The target was a PF07007 family protein, with this sequence: MKKVLFFSVALMGTAFCYAQENAAHNKDVCPKSMLENIEEVDYDCLDILDGRLEKEVDEQYKILYQRVKNKDTALHGLPASYFNKVRKTWGEYKEQLCSDPTNDTDLKSAADWYILKCSIEQSQAHLKALKRF

The starting binder was a nanobody, numbered sequentially along its chain: QVQLVESGGGLVQPGGSLRLSCAASGFTISHSDMTWVRQAPGKGPEWIATISISGDTYYDDSTKGRFTISRDNAKNTLYLQMTSLKPEDTALYYCAKSYGSLDPDDLDQVSYRGPGTQVTVSS

Folding the sequences together gives this model.
């Protein structure tokens, strides 16, 4: 078996990345009820969804960062560090918001659900905001 | 609770090799950027390597070619394979979870770090 050299696949442009993100988003593996009802939760499913959304957000930031560096007309007034700072601030916000509020081992399964639900919902909302650039 | 626990440090002769491990719990390592940082006595933290969510790897120039970052998602564990170790590699090595890899050497993006494992390279 030939080894495939690992190379990062550079995102080609906003249109291609947006189309790829929409296609991946349309393949959601988790029923919406898992975010609404802890008794229906499949934690492996939520973990996969959370990871997919984190990757989509990361990819969108890389696109926006490159557009600023390329002095895209819509973004030409932004400093090079703009999206670094937005990402840091959002990351700090999400991490604080989606923390285990109880630190109680008797509530661990509910805390795990809250953390995943919070992270997924925050990532979904943030991705929509990022795509408006 | 996010926890990161490093292991695999120790005393090694110049030219030797070590593999550092970082066991993660409370989050899935493939859902965030993971970074190795070192700090020698009396010096500030030095970025070593980052593996991004998508699996891209980035290295500091001084260790590039000698150190390799990798992860095992099934074990939720990050690794740093170190070879051709030099006395100047002596430091506390710790792993860190970060918010992103737009600038992979940006330590302001670190959200959590472990306590570290000591690496001492001495004759």
């Amino acid at each position: 078996m030939k080894k495939v050299l690992f190379f990062s696949v550079a995102l080609m442009g906003t249109a291609f990345c947006y189309a790829q993100e929409n296609a991946a988003h349309n393949k959601d593996v988790c029923p919406k009820s898992m975010l609404e009802n802890i008794e229906e939760v499949d934690y492996d499913c939520l973990d996969i969804l959370d990871g997919r959304l984190e990757k989509e957000v990361d990819e969108q930031y890389k696109i926006l960062y490159q557009r600023v560096k390329n002095k895209d007309t819509a973004l030409h007034g932004l400093p090079a560090s703009y999206f670094n700072k937005v990402r840091k601030t959002w990351g700090e916000y999400k991490e604080q918001l989606c923390s285990d509020p109880t630190n109680d081992t008797d509530l661990k399964s509910a805390a795990d659900w809250y953390i995943l639900k919070c992270s997924i919902e925050q990532s979904q909302a943030h991705l929509k905001a990022l795509k408006r650039f | 609770q996010v926890q990161l626990v490093e292991s695999g440090g120790g005393l090694v002769q110049p030219g030797g090799s070590l593999r550092l491990s970082c066991a993660a719990s409370g989050f899935t390592i493939s859902h965030s950027d993971m970074t190795w940082v070192r700090q020698a006595p009396g010096k500030g933290p030095e970025w070593i390597a980052t593996i991004s969510i998508s699996g891209d790897t980035y290295y500091d120039d001084s260790t590039k070619g000698r150190f390799t970052i990798s992860r095992d998602n099934a074990k939720n564990t990050l690794y740093l394979q170190m070879t051709s170790l030099k006395p100047e590699d002596t430091a506390l090595y710790y792993c860190a979870k970060s918010y992103g890899s737009l600038d992979p050497d940006d330590l302001d993006q670190v959200s959590y770090r472990g306590p570290g494992t000591q690496v001492t390279v001495s004759s």

Every structure and outcome here was computed, and none was confirmed by experiment.

In the first trial, the swap Q109M was predicted to have essentially no effect on binding. Gln109, in the binder's CDR3 loop, only grazed Asn84 and Lys88 of the target. Methionine settled against Lys88, but that contact brought no clear benefit, so the starting design remained the baseline, the design to beat.

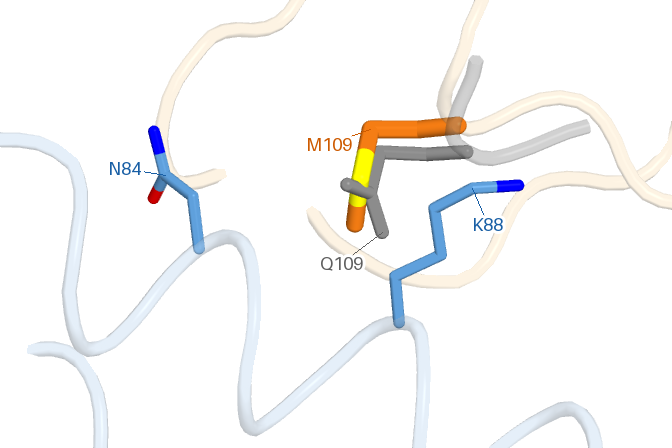
Q109M near target Asn84 and Lys88, with the old side chain gray, the new one orange and the target's residues blue. The close-ups each come from a single predicted structure, whose polar contacts are dashed; a bond that most other predictions lack is treated as absent in the text.

Modeling suggested that, upon S54Q/L102W, the binder lost much of its affinity. Ser54 in CDR2 had brushed target Lys55 and Lys62, while Leu102 in CDR3 had nestled among target Tyr61, Lys62, Tyr65, Phe83 and Asn84. The variant could not be placed reliably. Tryptophan may have been too bulky for leucine's niche, though neither swap was tested alone.

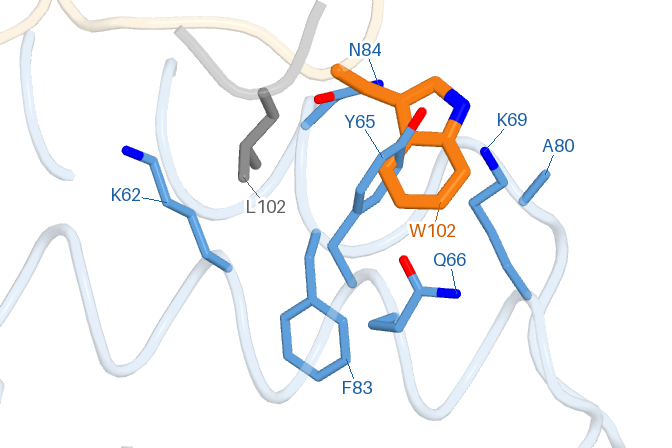
L102W laid onto the earlier pose, with target residues including Lys62, Tyr65, Phe83 and Asn84.

It was through S101R that the binder was modified next, and its predicted affinity fell sharply. The small CDR3 serine had lightly touched target Asp58, Lys62 and Arg87, and with arginine no credible binding arrangement emerged. A long, positive side chain was plausibly unwelcome beside the target's lysine and arginine, despite the nearby aspartate.

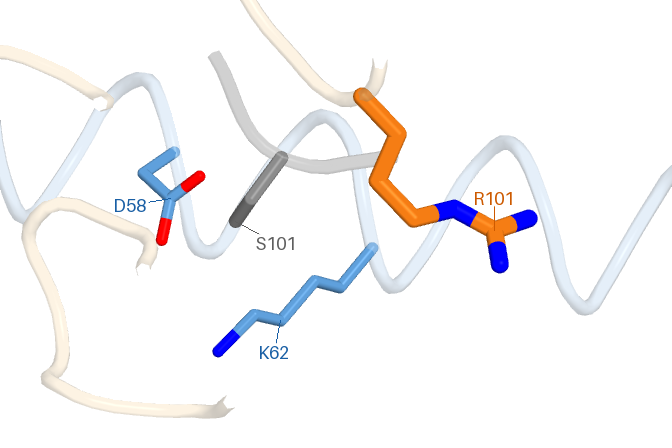
S101R with target Asp58 and Lys62.

Should the binder carry S32A, the next prediction ran, its affinity would rise. Neither serine nor alanine at this CDR1 position kept any lasting contact with the target. Elsewhere, the backbone of binder Leu102 gained a hydrogen bond to target Asn84, while the leucine let go of target Tyr61, Lys62 and Phe83. The contacts did not readily explain the gain, which may have been indirect. S32A entered the baseline.

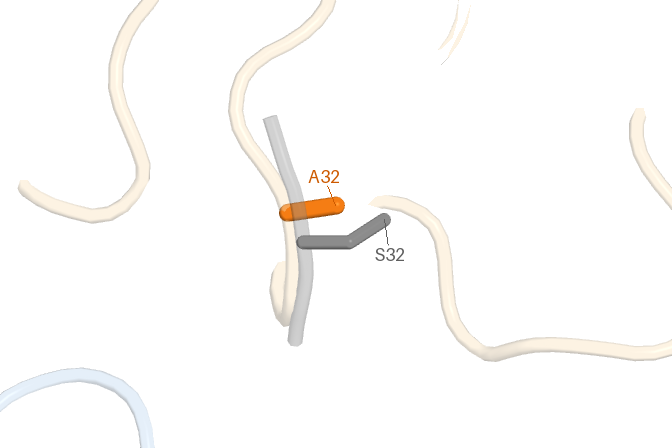
S32A, with no target residue close enough to draw.

The H31L mutant was expected to bind far less avidly than this new baseline. His31 in CDR1 had rested on a helical patch of the target formed by Asp47, Asp50 and Gly51, and with leucine the binder's placement became uncertain. Histidine's ring can donate hydrogen bonds, so it probably suited those acidic neighbors better than a pure hydrocarbon did.

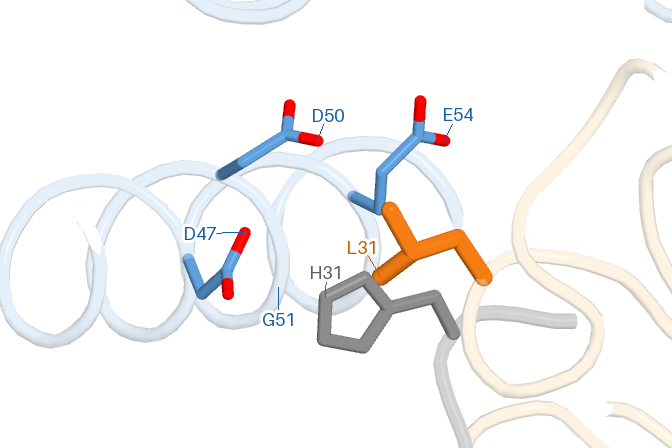
H31L with target Asp47, Asp50, Gly51 and Glu54.

The Y99T variant was, by prediction, a much weaker binder than the baseline. Tyr99 in CDR3 had lain across target Lys88, Gly91, Glu92 and Glu95, hydrogen bonding to Glu95 and, through its backbone, to Arg87. Threonine kept only the packing against Gly91 and Glu92, and binder Asp108 lost its backbone hydrogen bond to target Lys88. Glycine leaves an open spot on a helix, which a broad ring presumably covered better than a short, branched side chain.

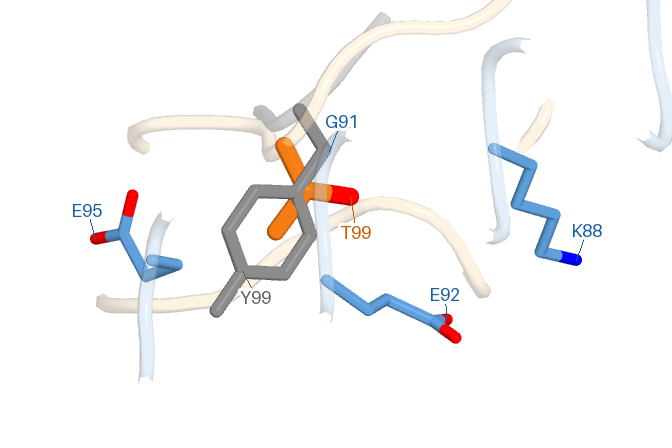
Y99T with target Lys88, Gly91, Glu92 and Glu95, the old binder laid onto the new pose.

In the next trial, L102E improved predicted binding. Like the leucine before it, this CDR3 glutamate leaned on target Tyr65 and hydrogen bonded through its backbone to Asn84, and it also reached target Ala80. No salt bridge appeared. Perhaps its methylene groups supplied enough packing while its charged tip was more comfortable in water. L102E joined S32A in the baseline.

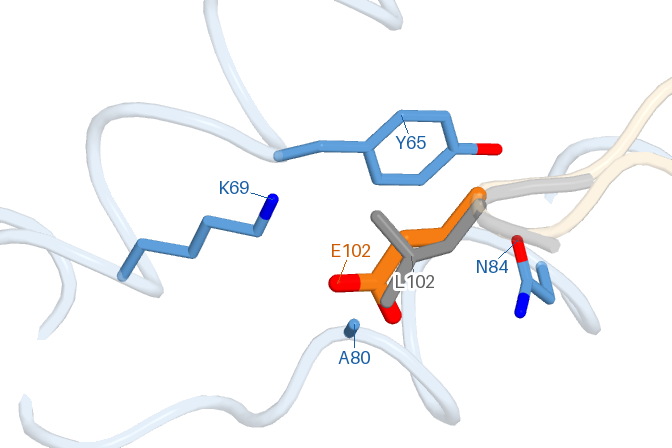
L102E with target Tyr65, Lys69, Ala80 and Asn84, the old binder laid onto the new pose.

Modeling suggested that, upon D103R, the binder lost a great deal of affinity. Neither residue at this CDR3 position engaged the target steadily, yet the whole binder shifted. New contacts formed, including a salt bridge from binder Glu102 to target Lys62. However, binder Thr28 and Tyr99 lost their hydrogen bonds to target Asp47 and Arg87, respectively, and binder Ile53 came away from target Asp58. The charge reversal seemed to act indirectly, by disturbing the overall fit.

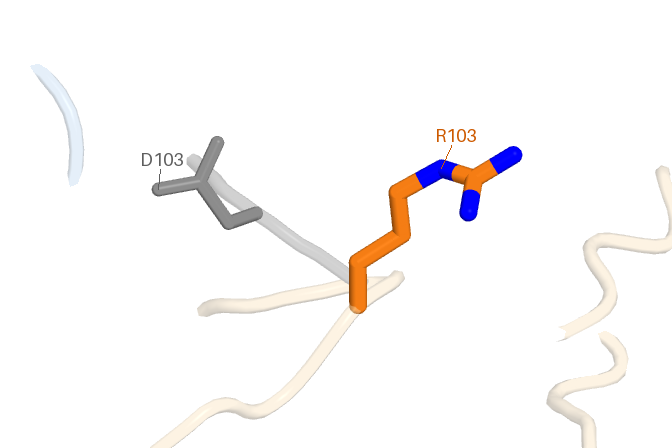
D103R, the old binder laid onto the new pose, with no target residue near enough to draw.

The binder was then modified through D105I/Y112N, both in CDR3, and its computed affinity fell steeply. Position 105 had no stable target contact before or after. Asn112 preserved tyrosine's hydrogen bond to target Glu95 but not its packing. Binder Ile53 again left target Asp58, and hydrogen bonds from binder Tyr99 to target Arg87 and from binder Ser101 to target Asn84 disappeared. Either the lost ring or the new hydrophobic residue could have unsettled the loop.

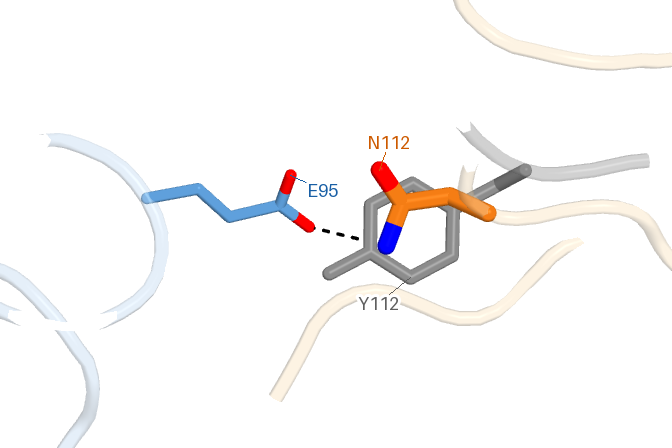
Y112N with target Glu95.

Were the binder to carry Y99F/Q109M, the modeling indicated, its affinity would rise. In CDR3, Phe99 gave up the hydrogen bond to target Glu95 but kept the packing on Lys88, Gly91 and Glu92 and the backbone bond to Arg87, suggesting that the ring mattered more than the hydroxyl. Met109 traded a hydrogen bond with the backbone of target Asn84 for broader packing across Asn84, Arg87 and Lys88, whose carbon-rich stems can suit methionine. Binder Arg113, in the framework, gained a salt bridge to target Glu95, while binder Glu102 left target Ala80. Q109M alone had been neutral, but on an earlier baseline, so the credit could not be assigned. Both swaps were carried forward.

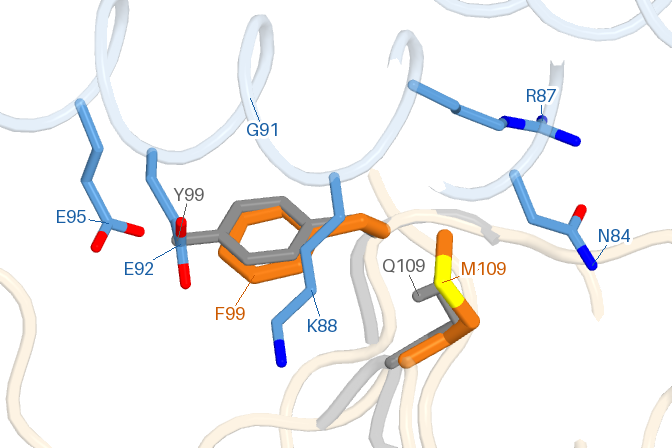
Y99F/Q109M with target Asn84, Arg87, Lys88, Gly91, Glu92 and Glu95.

The I53K mutant was expected to bind less avidly than that baseline. Ile53 in CDR2 had sat against target Glu54, Lys55 and Asp58. Lysine kept those contacts and even added a salt bridge to Asp58, but the bridge from binder Arg113 to target Glu95 was lost. A surface ion pair must compete with water, and this one may have been worth less than isoleucine's compact fit.

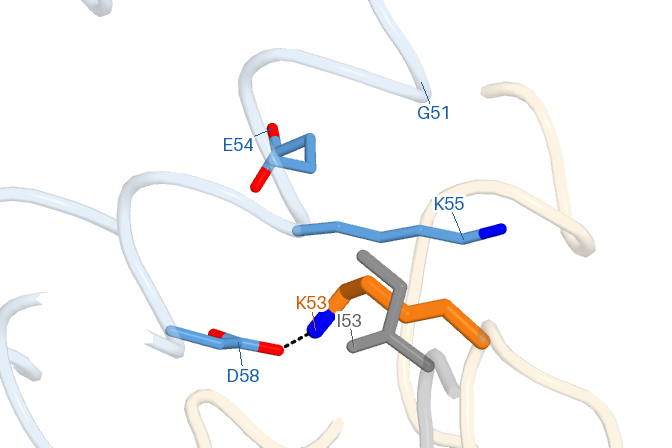
I53K with target Gly51, Glu54, Lys55 and Asp58.

The S54F variant was a weaker binder than the baseline in the prediction. Where the CDR2 serine had just skimmed target Lys55, phenylalanine pressed against Lys55, Asp58 and Glu59. The binder moved, and its Arg113 lost the salt bridge to target Glu95. A large nonpolar ring apparently earned too little on this charged surface to pay for the displacement.

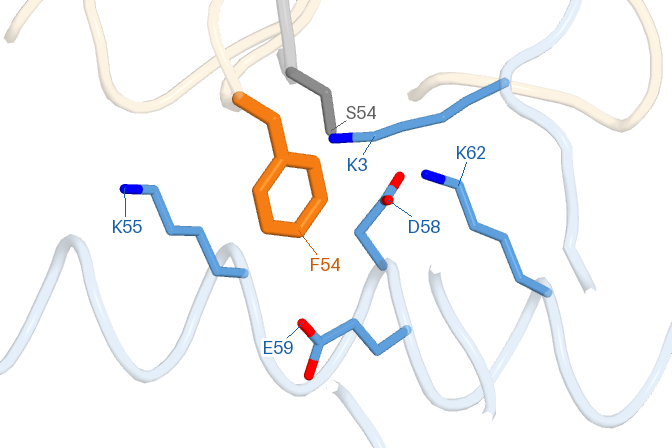
S54F with target Lys3, Lys55, Asp58, Glu59 and Lys62.

K97Y/D108I greatly weakened predicted binding. In CDR3, Lys97 had formed a salt bridge with target Glu95, and the backbone of Asp108 had hydrogen bonded to target Lys88. The variant yielded no trustworthy complex. Each swap removed a charge complementary to its target partner, a possible cause, but this trial could not separate the two.

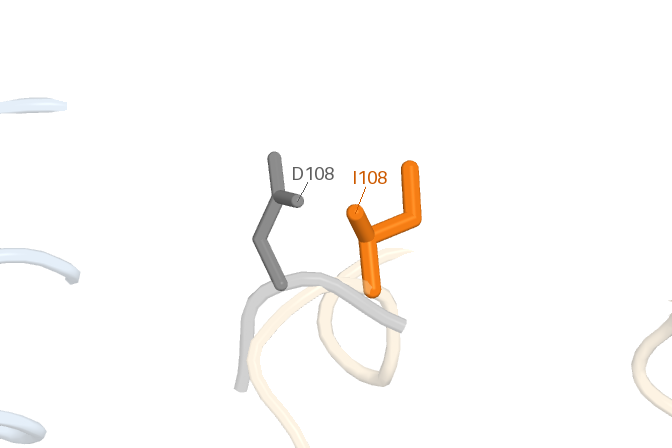
D108I laid onto the earlier pose, with no target residue close enough to draw.

Modeling suggested that, upon F99K/S101W, the binder suffered a large loss of affinity. Phe99 had covered target Lys88, Gly91 and Glu92, and its CDR3 neighbor Ser101 had hydrogen bonded to target Asn84. No dependable pose remained. Losing the ring at 99 and enlarging 101 echoed Y99T and S101R, so either swap might have been enough.

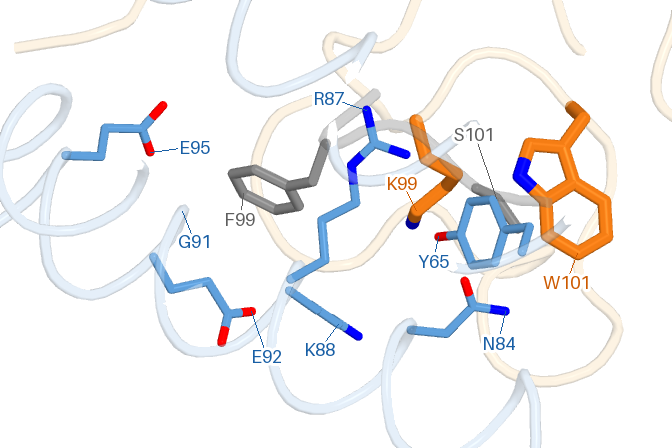
F99K/S101W laid onto the earlier pose, with target residues including Asn84, Arg87, Lys88, Gly91 and Glu92.

It was through D108K that the binder was altered next, and its modeled affinity fell a long way. The backbone hydrogen bond from this CDR3 position to target Lys88 survived, while target Glu95 exchanged its salt bridge with binder Arg113 for a hydrogen bond with binder Ser111. The local contact did not explain so large a loss, although repulsion from Lys88 or a change in loop shape was conceivable.

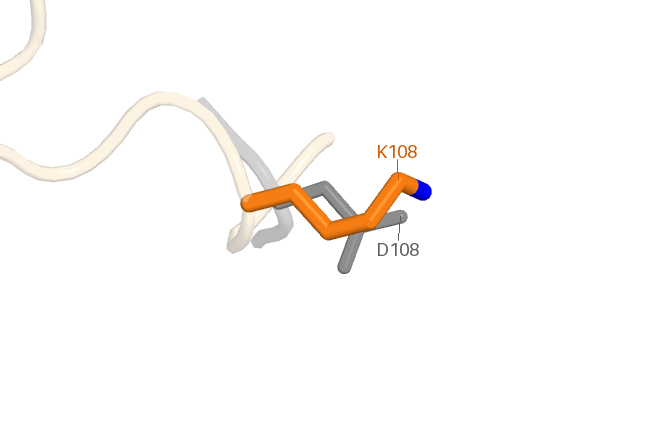
D108K, with no target residue near enough to draw.

Should the binder carry H31N/S54W, the prediction said, its affinity would drop markedly. His31 in CDR1 had packed against target Asp47, Asp50 and Gly51, hydrogen bonding to Asp50 and the backbone of Asp47, whereas asparagine scarcely reached that patch. Trp54 in CDR2 lay against target Lys55 and hydrogen bonded to Asp58. The binder shifted, losing the bond from its Phe99 backbone to target Arg87 and the bridge from its Arg113 to target Glu95. Both positions had been sensitive before, and both may have contributed.

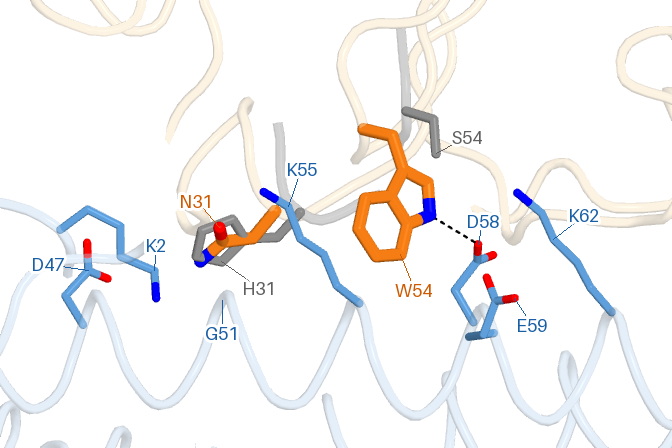
H31N/S54W with target residues including Asp47, Gly51, Lys55 and Asp58.

The K97R mutant was expected to bind less avidly than the baseline. Arginine maintained this CDR3 position's salt bridge to target Glu95, and binder Ser111 gained a hydrogen bond to target Glu92, but binder Arg113 lost its own bridge to Glu95. The larger charged group may have left less room for sharing that glutamate.

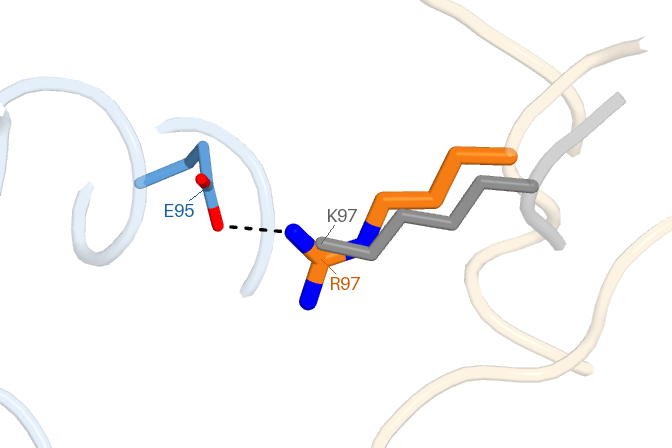
K97R with target Glu95.

The best design overall therefore carried S32A/Y99F/L102E/Q109M. It was predicted to bind far better than the start, with a confidently modeled interface, and its sequence was: QVQLVESGGGLVQPGGSLRLSCAASGFTISHADMTWVRQAPGKGPEWIATISISGDTYYDDSTKGRFTISRDNAKNTLYLQMTSLKPEDTALYYCAKSFGSEDPDDLDMVSYRGPGTQVTVSS

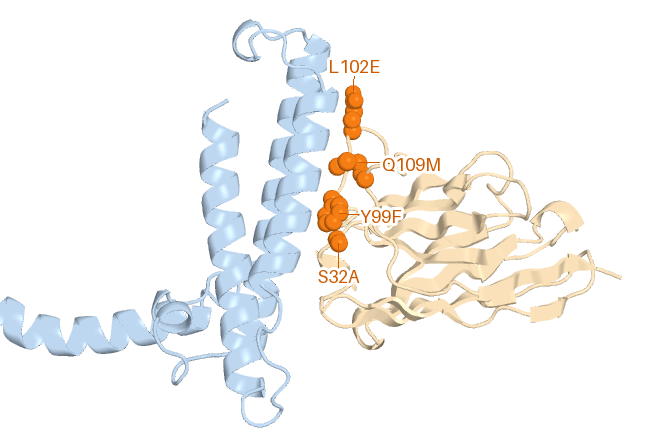
The whole final complex, with the target pale blue, the binder pale orange and the side chains that differ from the start as orange spheres.

So what did this target want from a binder? Along the largely acidic helical stretch from target Asp47 to Asp58, the predictions favored hydrogen bonding from binder Thr28 and His31, compact packing from Ile53 and a small residue at 54, with alanine at 32 away from the contacts. Along the stretch from target Asn84 to Glu95, they favored an aromatic ring at binder position 99, a small polar serine at 101 and, alongside Phe99, methionine at 109. They also favored binder Lys97 and Arg113 both pairing with target Glu95, glutamate at binder position 102 against target Tyr65, and keeping the binder's aspartates at 103 and 108.

The binder changes they disfavored were bulk at 54 or 101, loss of the ring at 31 or 99, positive charge at 53, 103 or 108, and even arginine in place of Lys97. Above all, they favored preserving the overall fit, since a new local contact often came with the loss of another elsewhere.